The starting design was an 80-residue minibinder modelled against a WGR domain-containing protein from Asticcacaulis. All structures and binding effects here are computed estimates that experiments would have to confirm.

Target sequence: MLTSPPLFTGEVDASLAKQTEGARMWYRVMLKGENFVMKLSGKQTVHGFYTTRYVEATSEDDAEMKAVELIREDNYLRERVRNPKSDPPMIYLEEIEVLSSHSGEAGSGYSFYSDDD

Starting design: MSLKSLYSILRWHIKNDKDLDMILIKPSTGEKINFSYDAKEKIITIDGKKFKTAKEAIEYLEKENIDVSGKKKGFYFFQN

A model of the two together, with the target as the first chain:
Amino acid sequence: MLTSPPLFTGEVDASLAKQTEGARMWYRVMLKGENFVMKLSGKQTVHGFYTTRYVEATSEDDAEMKAVELIREDNYLRERVRNPKSDPPMIYLEEIEVLSSHSGEAGSGYSFYSDDD
Amino acid sequence: MSLKSLYSILRWHIKNDKDLDMILIKPSTGEKINFSYDAKEKIITIDGKKFKTAKEAIEYLEKENIDVSGKKKGFYFFQN
């Protein structure tokens, strides 16, 4: 059964145009991790964290994605996360700020916390 | 999050050949919507329905009155 959508004619995608026109800027991106099952103090528990990354990007959305990918690629987390596939750890944007200048620092480290604390 | 933000995120993943796996929650019902992009196959999946472009996927969400505006977007840590 076919319910083909109408053809778009003469319409301009404003969100796409904004993505392609953004100037490269430095962003400070604070991410929040939730539901990370890890053993950090000898006990396997559910953890959250806050972390900050600095990325050069052309928009807030671009910066967010770059920062999330840095976390996904971090071997420290990949080696220690124990979640089953049905209950994955999650990453959320907590804060983001465009910077007028940046010294090239990329950020590192995590501020872990646990519900038991 | 808005559909506009979701469109931008999806476009980013497509452009960079990165897998996307997200859980969206309808604010009105609590229903979970699995939303993914398979970079190897170049296919977007929304609860089992497949789309080839970000525009088609977002238009489907609009047409079906799926409102995701009351939920902050979240990203799976796992990329597959």

The binder's first helix lay against the target helix bearing Asp61, Asp62 and Met65. Its fifth strand and tail made backbone hydrogen bonds to target Ile91 and Pro89, with binder Phe75 resting on that same target helix and Phe77 in a largely hydrophobic pocket. Each variant was compared with the reference, the best design up to that point.

## Variant 1

Binder Arg11 went to Gln, Asp19 to Gly and Glu62 to Lys. Arg11 had grazed target Leu16 and Asp19 target Arg72, while Glu62 had no lasting contact.

The predicted binding outlook was positive, and this became the reference. Gly19 only brushed target Glu69 and Arg72, the other two made no stable contact, and a few packing contacts disappeared elsewhere. The contacts did not explain the gain.

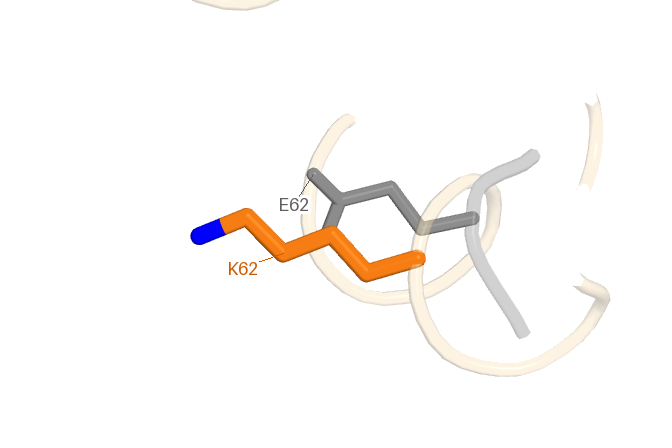
Binder Glu62 to Lys, with no target residue near enough to draw; close-ups show old side chains in gray, new ones in orange and target residues in blue. Here and below, any dashes link polar atoms that lie close in one sampled model; the text counts only contacts that most of the models share.

## Variant 2

Binder Ser5 became Gly, Lys73 became Asp and Phe78 became Leu. Ser5 had skimmed target Asp61, Lys73 had formed a salt bridge with target Glu64, and Phe78 had lain along the target loop from Val81 to Pro89.

Predicted affinity was far lower than the reference's, and no binding position could be modelled reliably. Putting an acid opposite Glu64 and shrinking the side chain on the loop were both plausible causes.

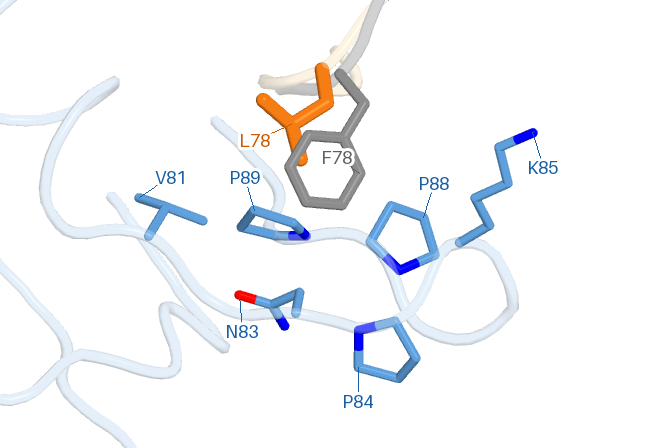
Binder Phe78 to Leu, with target Val81, Asn83, Pro88 and Pro89.

## Variant 3

The binder substitutions were His13 to Ser, Ile14 to Glu, Ile23 to Val and Tyr76 to Pro. His13 had touched target Met65, Ile23 target Met90, and Ile14 nothing consistently. Tyr76 had contacted target Pro88 and Met90 and hydrogen-bonded to Arg72 through its backbone.

The variant was predicted to bind better and became the reference. Pro76 kept the tyrosine's contacts, Ser13 and Glu14 stayed clear, Val23 only grazed Met90, and binder Phe77 regained contact with target Ile71. Proline restricts the backbone and may have steadied the strand, though its share of the gain was unknown.

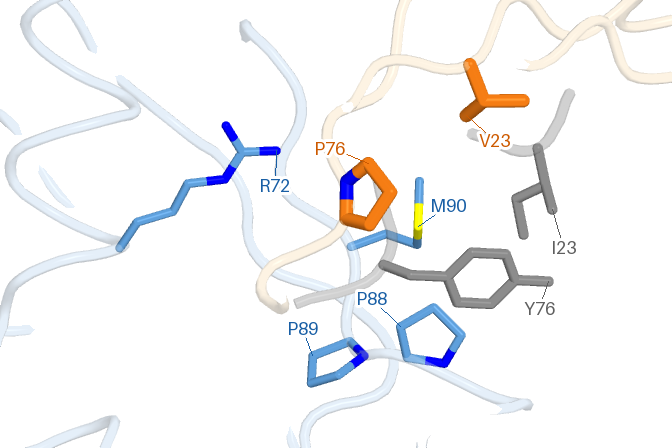
Binder Tyr76 to Pro and Ile23 to Val, with target Arg72, Pro88, Pro89 and Met90.

## Variant 4

Binder Ser5 went to Asn, Ile9 to Ser, Trp12 to Phe and Lys62 to Val. Ser5 and Ile9 had contacted target Asp61, while Trp12 had hydrogen-bonded to target Asp62 and leaned on Met65. Lys62 had no regular partner.

Introduced into the reference, these produced a large predicted loss of binding. The binder moved, bringing Asn5 to target Lys32 and Glu34, and Phe12 to target Glu95. Phenylalanine lacks tryptophan's ring NH and serine offers little hydrophobic surface, so the helix probably lost its hold on the original site.

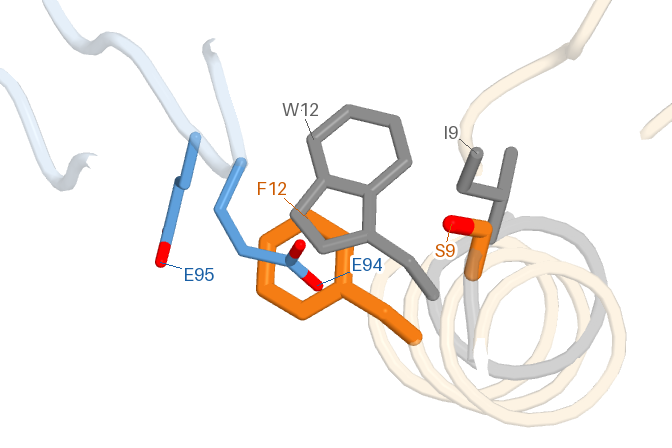
Binder Trp12 to Phe and Ile9 to Ser, with the old binder overlaid on the new pose beside target Glu94 and Glu95.

## Variant 5

Binder Lys72 became Ser, Lys73 became Gln, Phe77 became Tyr and Phe78 became Leu. The lysines had contacted target Tyr92 and Glu64, respectively. Phe77 had filled the pocket lined by target Phe36, Ile71, Leu77, Val81 and Ile91, with Phe78 on the adjoining loop.

For this binder, the set was predicted to hinder binding severely. In the shifted pose, Tyr77 stayed in the pocket and hydrogen-bonded to the backbone of target Arg78. However, Ser72 left Tyr92, Gln73 lacked the salt bridge and Leu78 covered less of the loop, losses that may have outweighed the new bond.

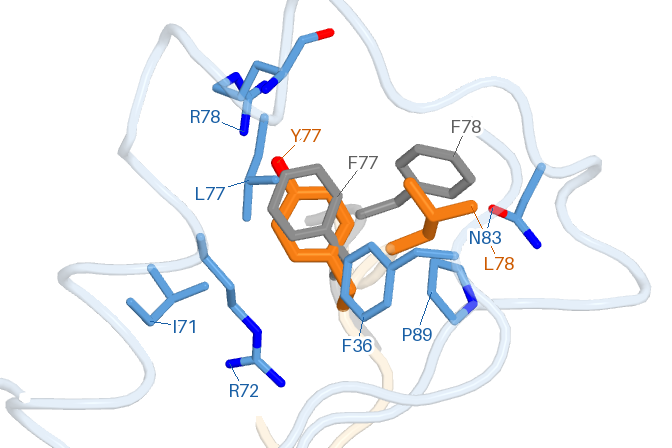
Binder Phe77 to Tyr and Phe78 to Leu, with target Phe36, Ile71, Leu77, Arg78 and Pro89.

## Variant 6

The binder changes were Lys55 to Tyr, Phe75 to Val, Phe77 to Ile and Phe78 to Ala. Lys55 had no lasting contact. Phe75 had covered target Glu64, Met65 and Val68, while Phe77 and Phe78 held the pocket and loop.

The modelled binder was far less sticky toward the target, with no dependable placement. Trading three large rings for smaller side chains probably removed too much hydrophobic contact.

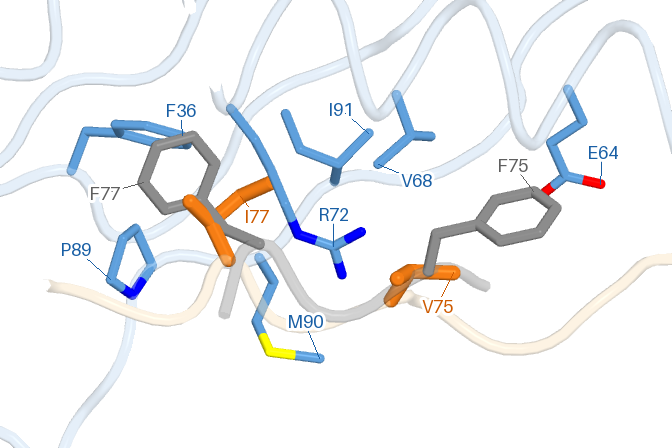
Binder Phe77 to Ile and Phe75 to Val, with target Phe36, Glu64, Val68 and Ile91.

## Variant 7

Binder Val23, which had grazed target Met90, returned to Ile, and the pocket residue Phe77 became Trp.

The predicted outlook was strongly negative, and the binder's position was uncertain. Both side chains grew, so crowding was possible, but there were no reliable contacts to implicate either.

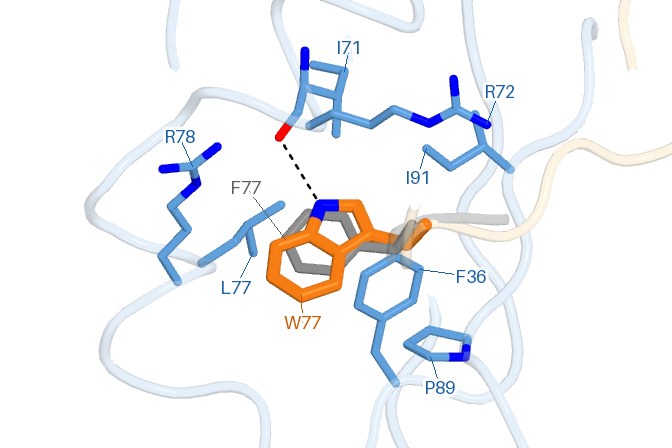
Binder Phe77 to Trp, with target Phe36, Ile71, Leu77 and Ile91.

## Variant 8

Binder Val23 to Ile, near target Met90, and Phe77 to Trp, in the pocket, were joined by Lys4 to Glu, which had no steady partner.

Computed affinity fell far below the reference's. Trp77 did fit the pocket and hydrogen-bonded to the backbone of target Ile71. But the binder shifted, Ile23 brushed target Ser86, and binder Trp12, Asp21 and Phe78 all lost some contact. The trouble may therefore have lain outside the pocket.

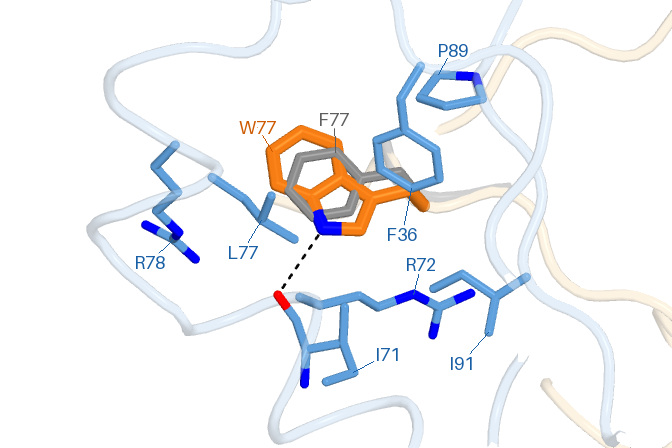
Binder Phe77 to Trp, with target Ile71, Arg72, Arg78 and Pro89.

## Variant 9

Binder Leu3 went to Met, Tyr7 to Val, Gly19 to Ile and Phe75 to Tyr. Tyr7 had rested on target Leu16 and Phe75 on target Glu64, Met65 and Val68. The others had no persistent contacts.

Against the reference, predicted binding was much worse. Tyr75 kept its packing and added a hydrogen bond to Glu64, but Val7 lost Leu16 and the pose changed. The new bond apparently could not offset the other effects.

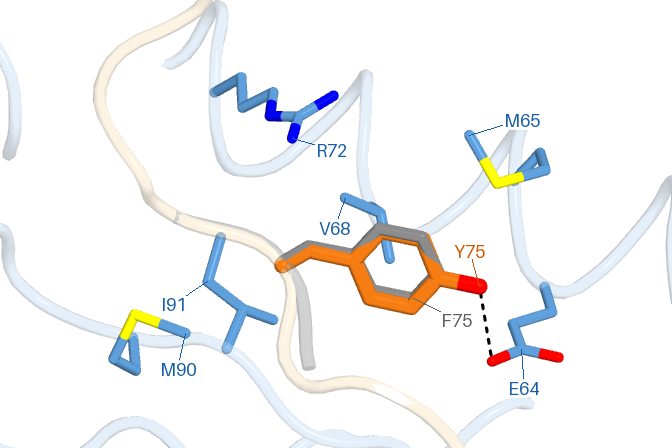
Binder Phe75 to Tyr, with target Glu64, Met65 and Val68.

## Variant 10

Binder Asn65 became His, Asp67 became Ile and Phe75 became Arg. Only Phe75 had engaged the target, at Glu64, Met65, Val68 and the Ile91 backbone.

Together they produced a large computed loss of binding. Arg75 formed a salt bridge with Glu64 but left Met65, and the repositioned binder lost its own Lys73 bridge to Glu64. In effect one salt bridge replaced another, probably at the expense of hydrophobic packing.

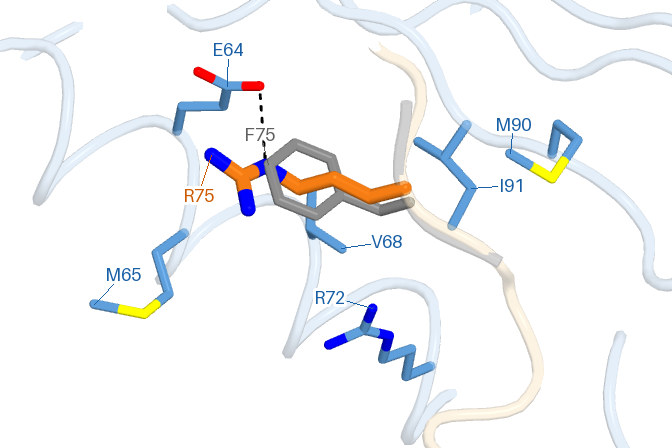
Binder Phe75 to Arg, with target Glu64, Met65 and Val68.

## Variant 11

Binder Lys42, in the third strand, became Phe, and binder Val68, in a loop, became Ile. Neither had touched the target consistently.

The pair was predicted to help binding and was carried into the reference. Both new residues stayed off the interface, but binder Tyr7 gained contact with target Phe8, and binder Leu10 with target Leu7 and Phe8. Any benefit was probably indirect, perhaps through the binder's own packing.

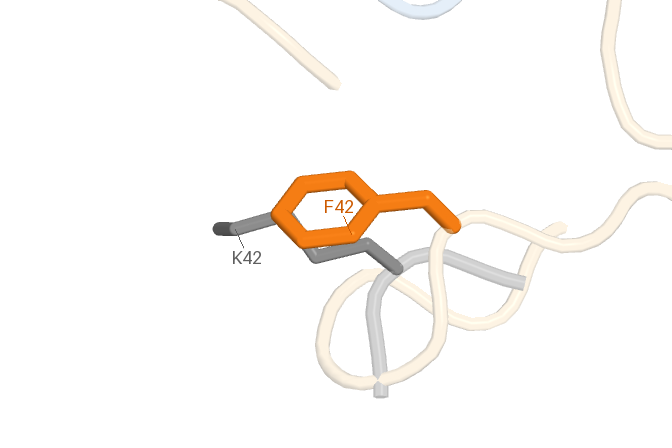
Binder Lys42 to Phe, with no target residue near enough to draw.

## Variant 12

Binder Ile44, which had touched target Leu7, became Leu. Binder Phe75, lying over target Glu64, Met65 and Val68, became Tyr.

These made the modelled binder much less sticky. Tyr75 again hydrogen-bonded to Glu64, but Leu44 lost Leu7, and as the binder shifted, its Ser5 and Tyr7 lost contacts too. Both Tyr75 variants had now moved the pose, hinting that the hydroxyl was awkward to accommodate, though neither tested it alone.

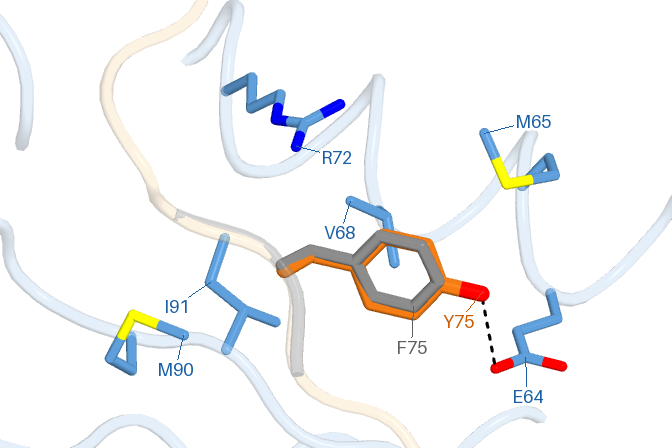
Binder Phe75 to Tyr, with target Glu64, Met65, Val68 and Ile91.

## Variant 13

The binder substitutions were Gln11 to Met, Trp12 to Leu, Ile25 to Leu and Ile44 to Phe. On the target, Gln11 had contacted Phe8, Trp12 Asp62 and Met65, Ile25 Tyr92, and Ile44 Leu7.

The computed outlook was strongly negative. The binder moved, and none of the new residues held a stable contact. As in variant 4, losing Trp12's broad ring and hydrogen bond may have helped dislodge the helix.

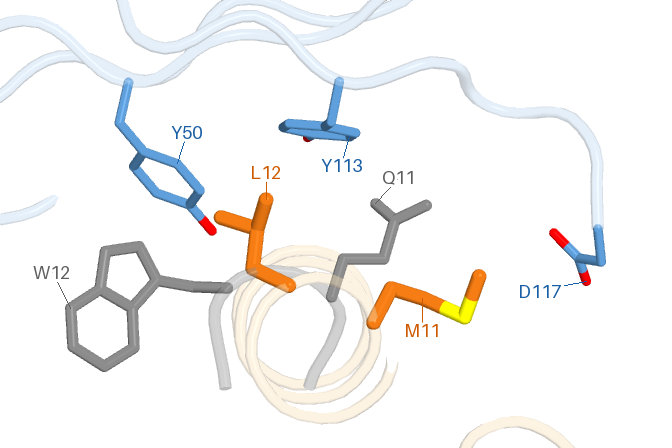
Binder Trp12 to Leu and Gln11 to Met, with the old binder overlaid on the new pose beside target Tyr50, Tyr113 and Asp117.

## Variant 14

Binder Lys71, which had no lasting contact, became Tyr, and Phe77 in the pocket became Trp.

Predicted affinity was higher, making this the reference. Tyr71 stayed off the target, while Trp77 filled the pocket and hydrogen-bonded to the backbone of target Ile71. The pose shifted, giving up binder Tyr7 and Leu10's recently gained contacts, while binder Trp12 reached target Lys66 and Gln79 bonded to the target Arg78 backbone.

Trp77 had made the same hydrogen bond in variant 8, so that bond alone did not explain the gain. Variants 7 and 8 both carried Ile23 and lacked Phe42, Ile68 and Tyr71, suggesting that tryptophan's value depended on the rest of the binder.

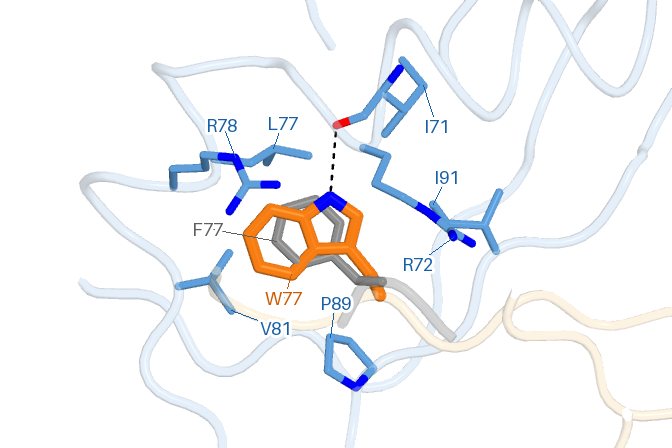
Binder Phe77 to Trp, with target Ile71, Leu77, Val81 and Ile91.

## Variant 15

Binder Lys72 went to Ile, Phe75 to Asp, Trp77 to Val and Phe78 to Leu. Lys72 no longer had a steady partner. Phe75 had covered target Glu64, Met65 and Val68, Trp77 had filled the pocket, and Phe78 had touched target Pro88.

Modelled binding was far worse than the reference's. Ile72 reached target Tyr92, but Asp75 sat near the like-charged Glu64, Val77 touched only part of the pocket and Leu78 lost contact. The backbone bonds to target Ile91 and Pro89 survived, suggesting that they were insufficient without well-fitting side chains.

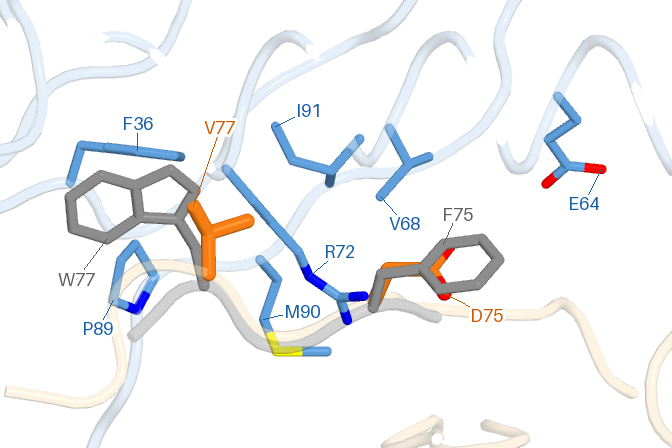
Binder Trp77 to Val and Phe75 to Asp, with target Phe36, Glu64, Val68 and Ile91.

## Variant 16

Binder Leu3 became Met, Gly19 became Ala and Phe78 became Trp. Leu3 had no regular contact, Gly19 had skimmed target Arg72, and Phe78 had rested on target Pro88.

Added to the reference, these brought a large predicted loss. Trp78 spread along the target loop from Asn83 to Pro89, but the binder shifted, and its Ile9, Trp12 and Lys18 lost packing against target Met65, Lys66 and Glu69. Extra contact on the loop may have come at the helix's expense.

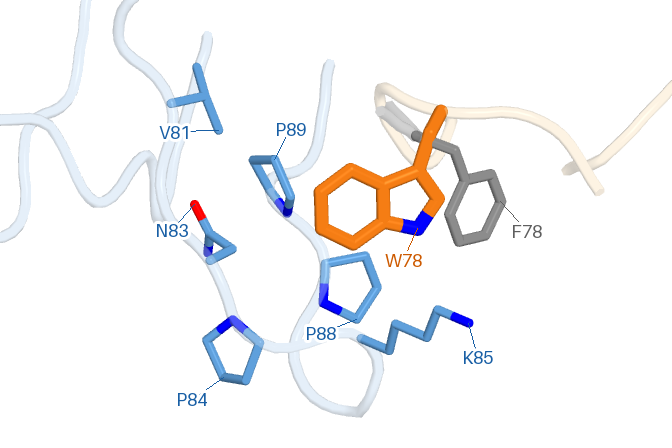
Binder Phe78 to Trp, with target Asn83, Pro84, Lys85, Pro88 and Pro89.

## Variant 17

Binder Leu3 went to Ile, Lys4 to Leu, Phe75 to Leu and Asn80 to Asp. Leu3 had no steady partner, Lys4 had grazed target Leu16 and Gln19, and Asn80 target Arg78. Phe75 had covered target Glu64, Met65 and Val68.

The set was predicted to hinder binding, though less severely than the earlier losses. Leu4 settled against Leu16, and Leu75 kept Met65 and Val68 but not Glu64. The pose shifted, with the same helix packing losses as in variant 16. Leucine may have preserved part of phenylalanine's hydrophobic role.

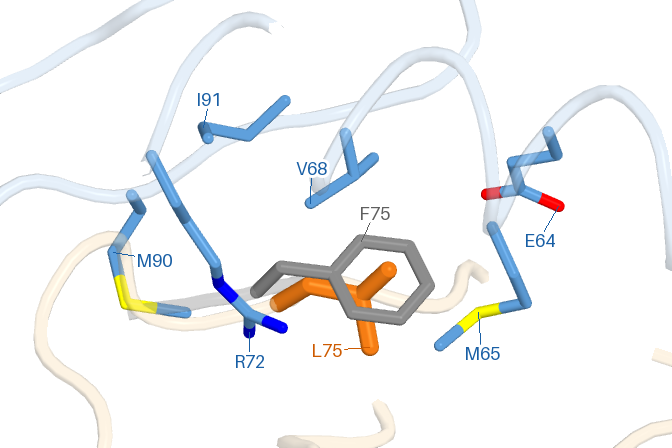
Binder Phe75 to Leu, with target Glu64, Met65 and Val68.

## The resulting design

Variant 14 was the best overall, with a confidently modelled interface and far better predicted binding than the start. It combined the substitutions of variants 1, 3, 11 and 14.

Final sequence: MSLKSLYSILQWSEKNDKGLDMVLIKPSTGEKINFSYDAKEFIITIDGKKFKTAKEAIEYLKKENIDISGYKKGFPWFQN

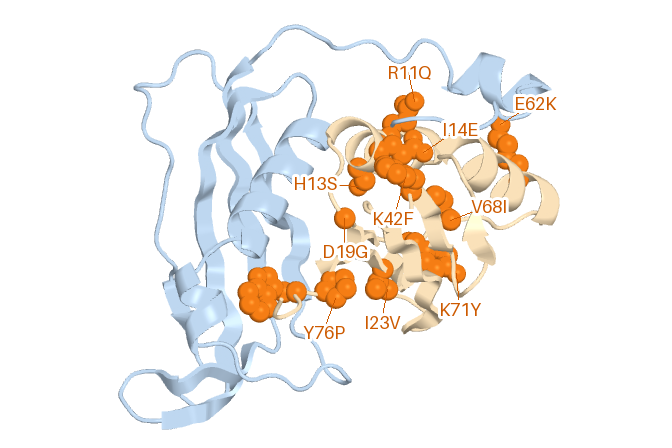
The final complex, with the target in pale blue, the binder in pale orange and side chains differing from the start as orange spheres.

## What the predictions favored

The predictions favored a large aromatic at binder position 77, filling the pocket of target Phe36, Ile71, Leu77, Val81 and Ile91: phenylalanine, or tryptophan in a suitable background. Around it they favored Phe75 over target Met65 and Val68, Pro76 and Phe78 against target Pro88, and backbone pairing with target Ile91 and Pro89.

Along the acidic target helix, the best design placed binder Lys73 at Glu64, Lys18 at Glu69 and Glu73, and Ser5 and Ser8 at Asp61. Binder Ile9 and Trp12 covered target Met65, with Trp12 also hydrogen-bonding to Asp62.

The predictions argued against acids facing target Glu64, small side chains at binder position 77, and replacing binder Trp12, Phe75 or Phe78. Because substitutions always came in groups, these preferences remained inferences. A new hydrogen bond or broader local contact was often not enough when the binder gave up its hold elsewhere.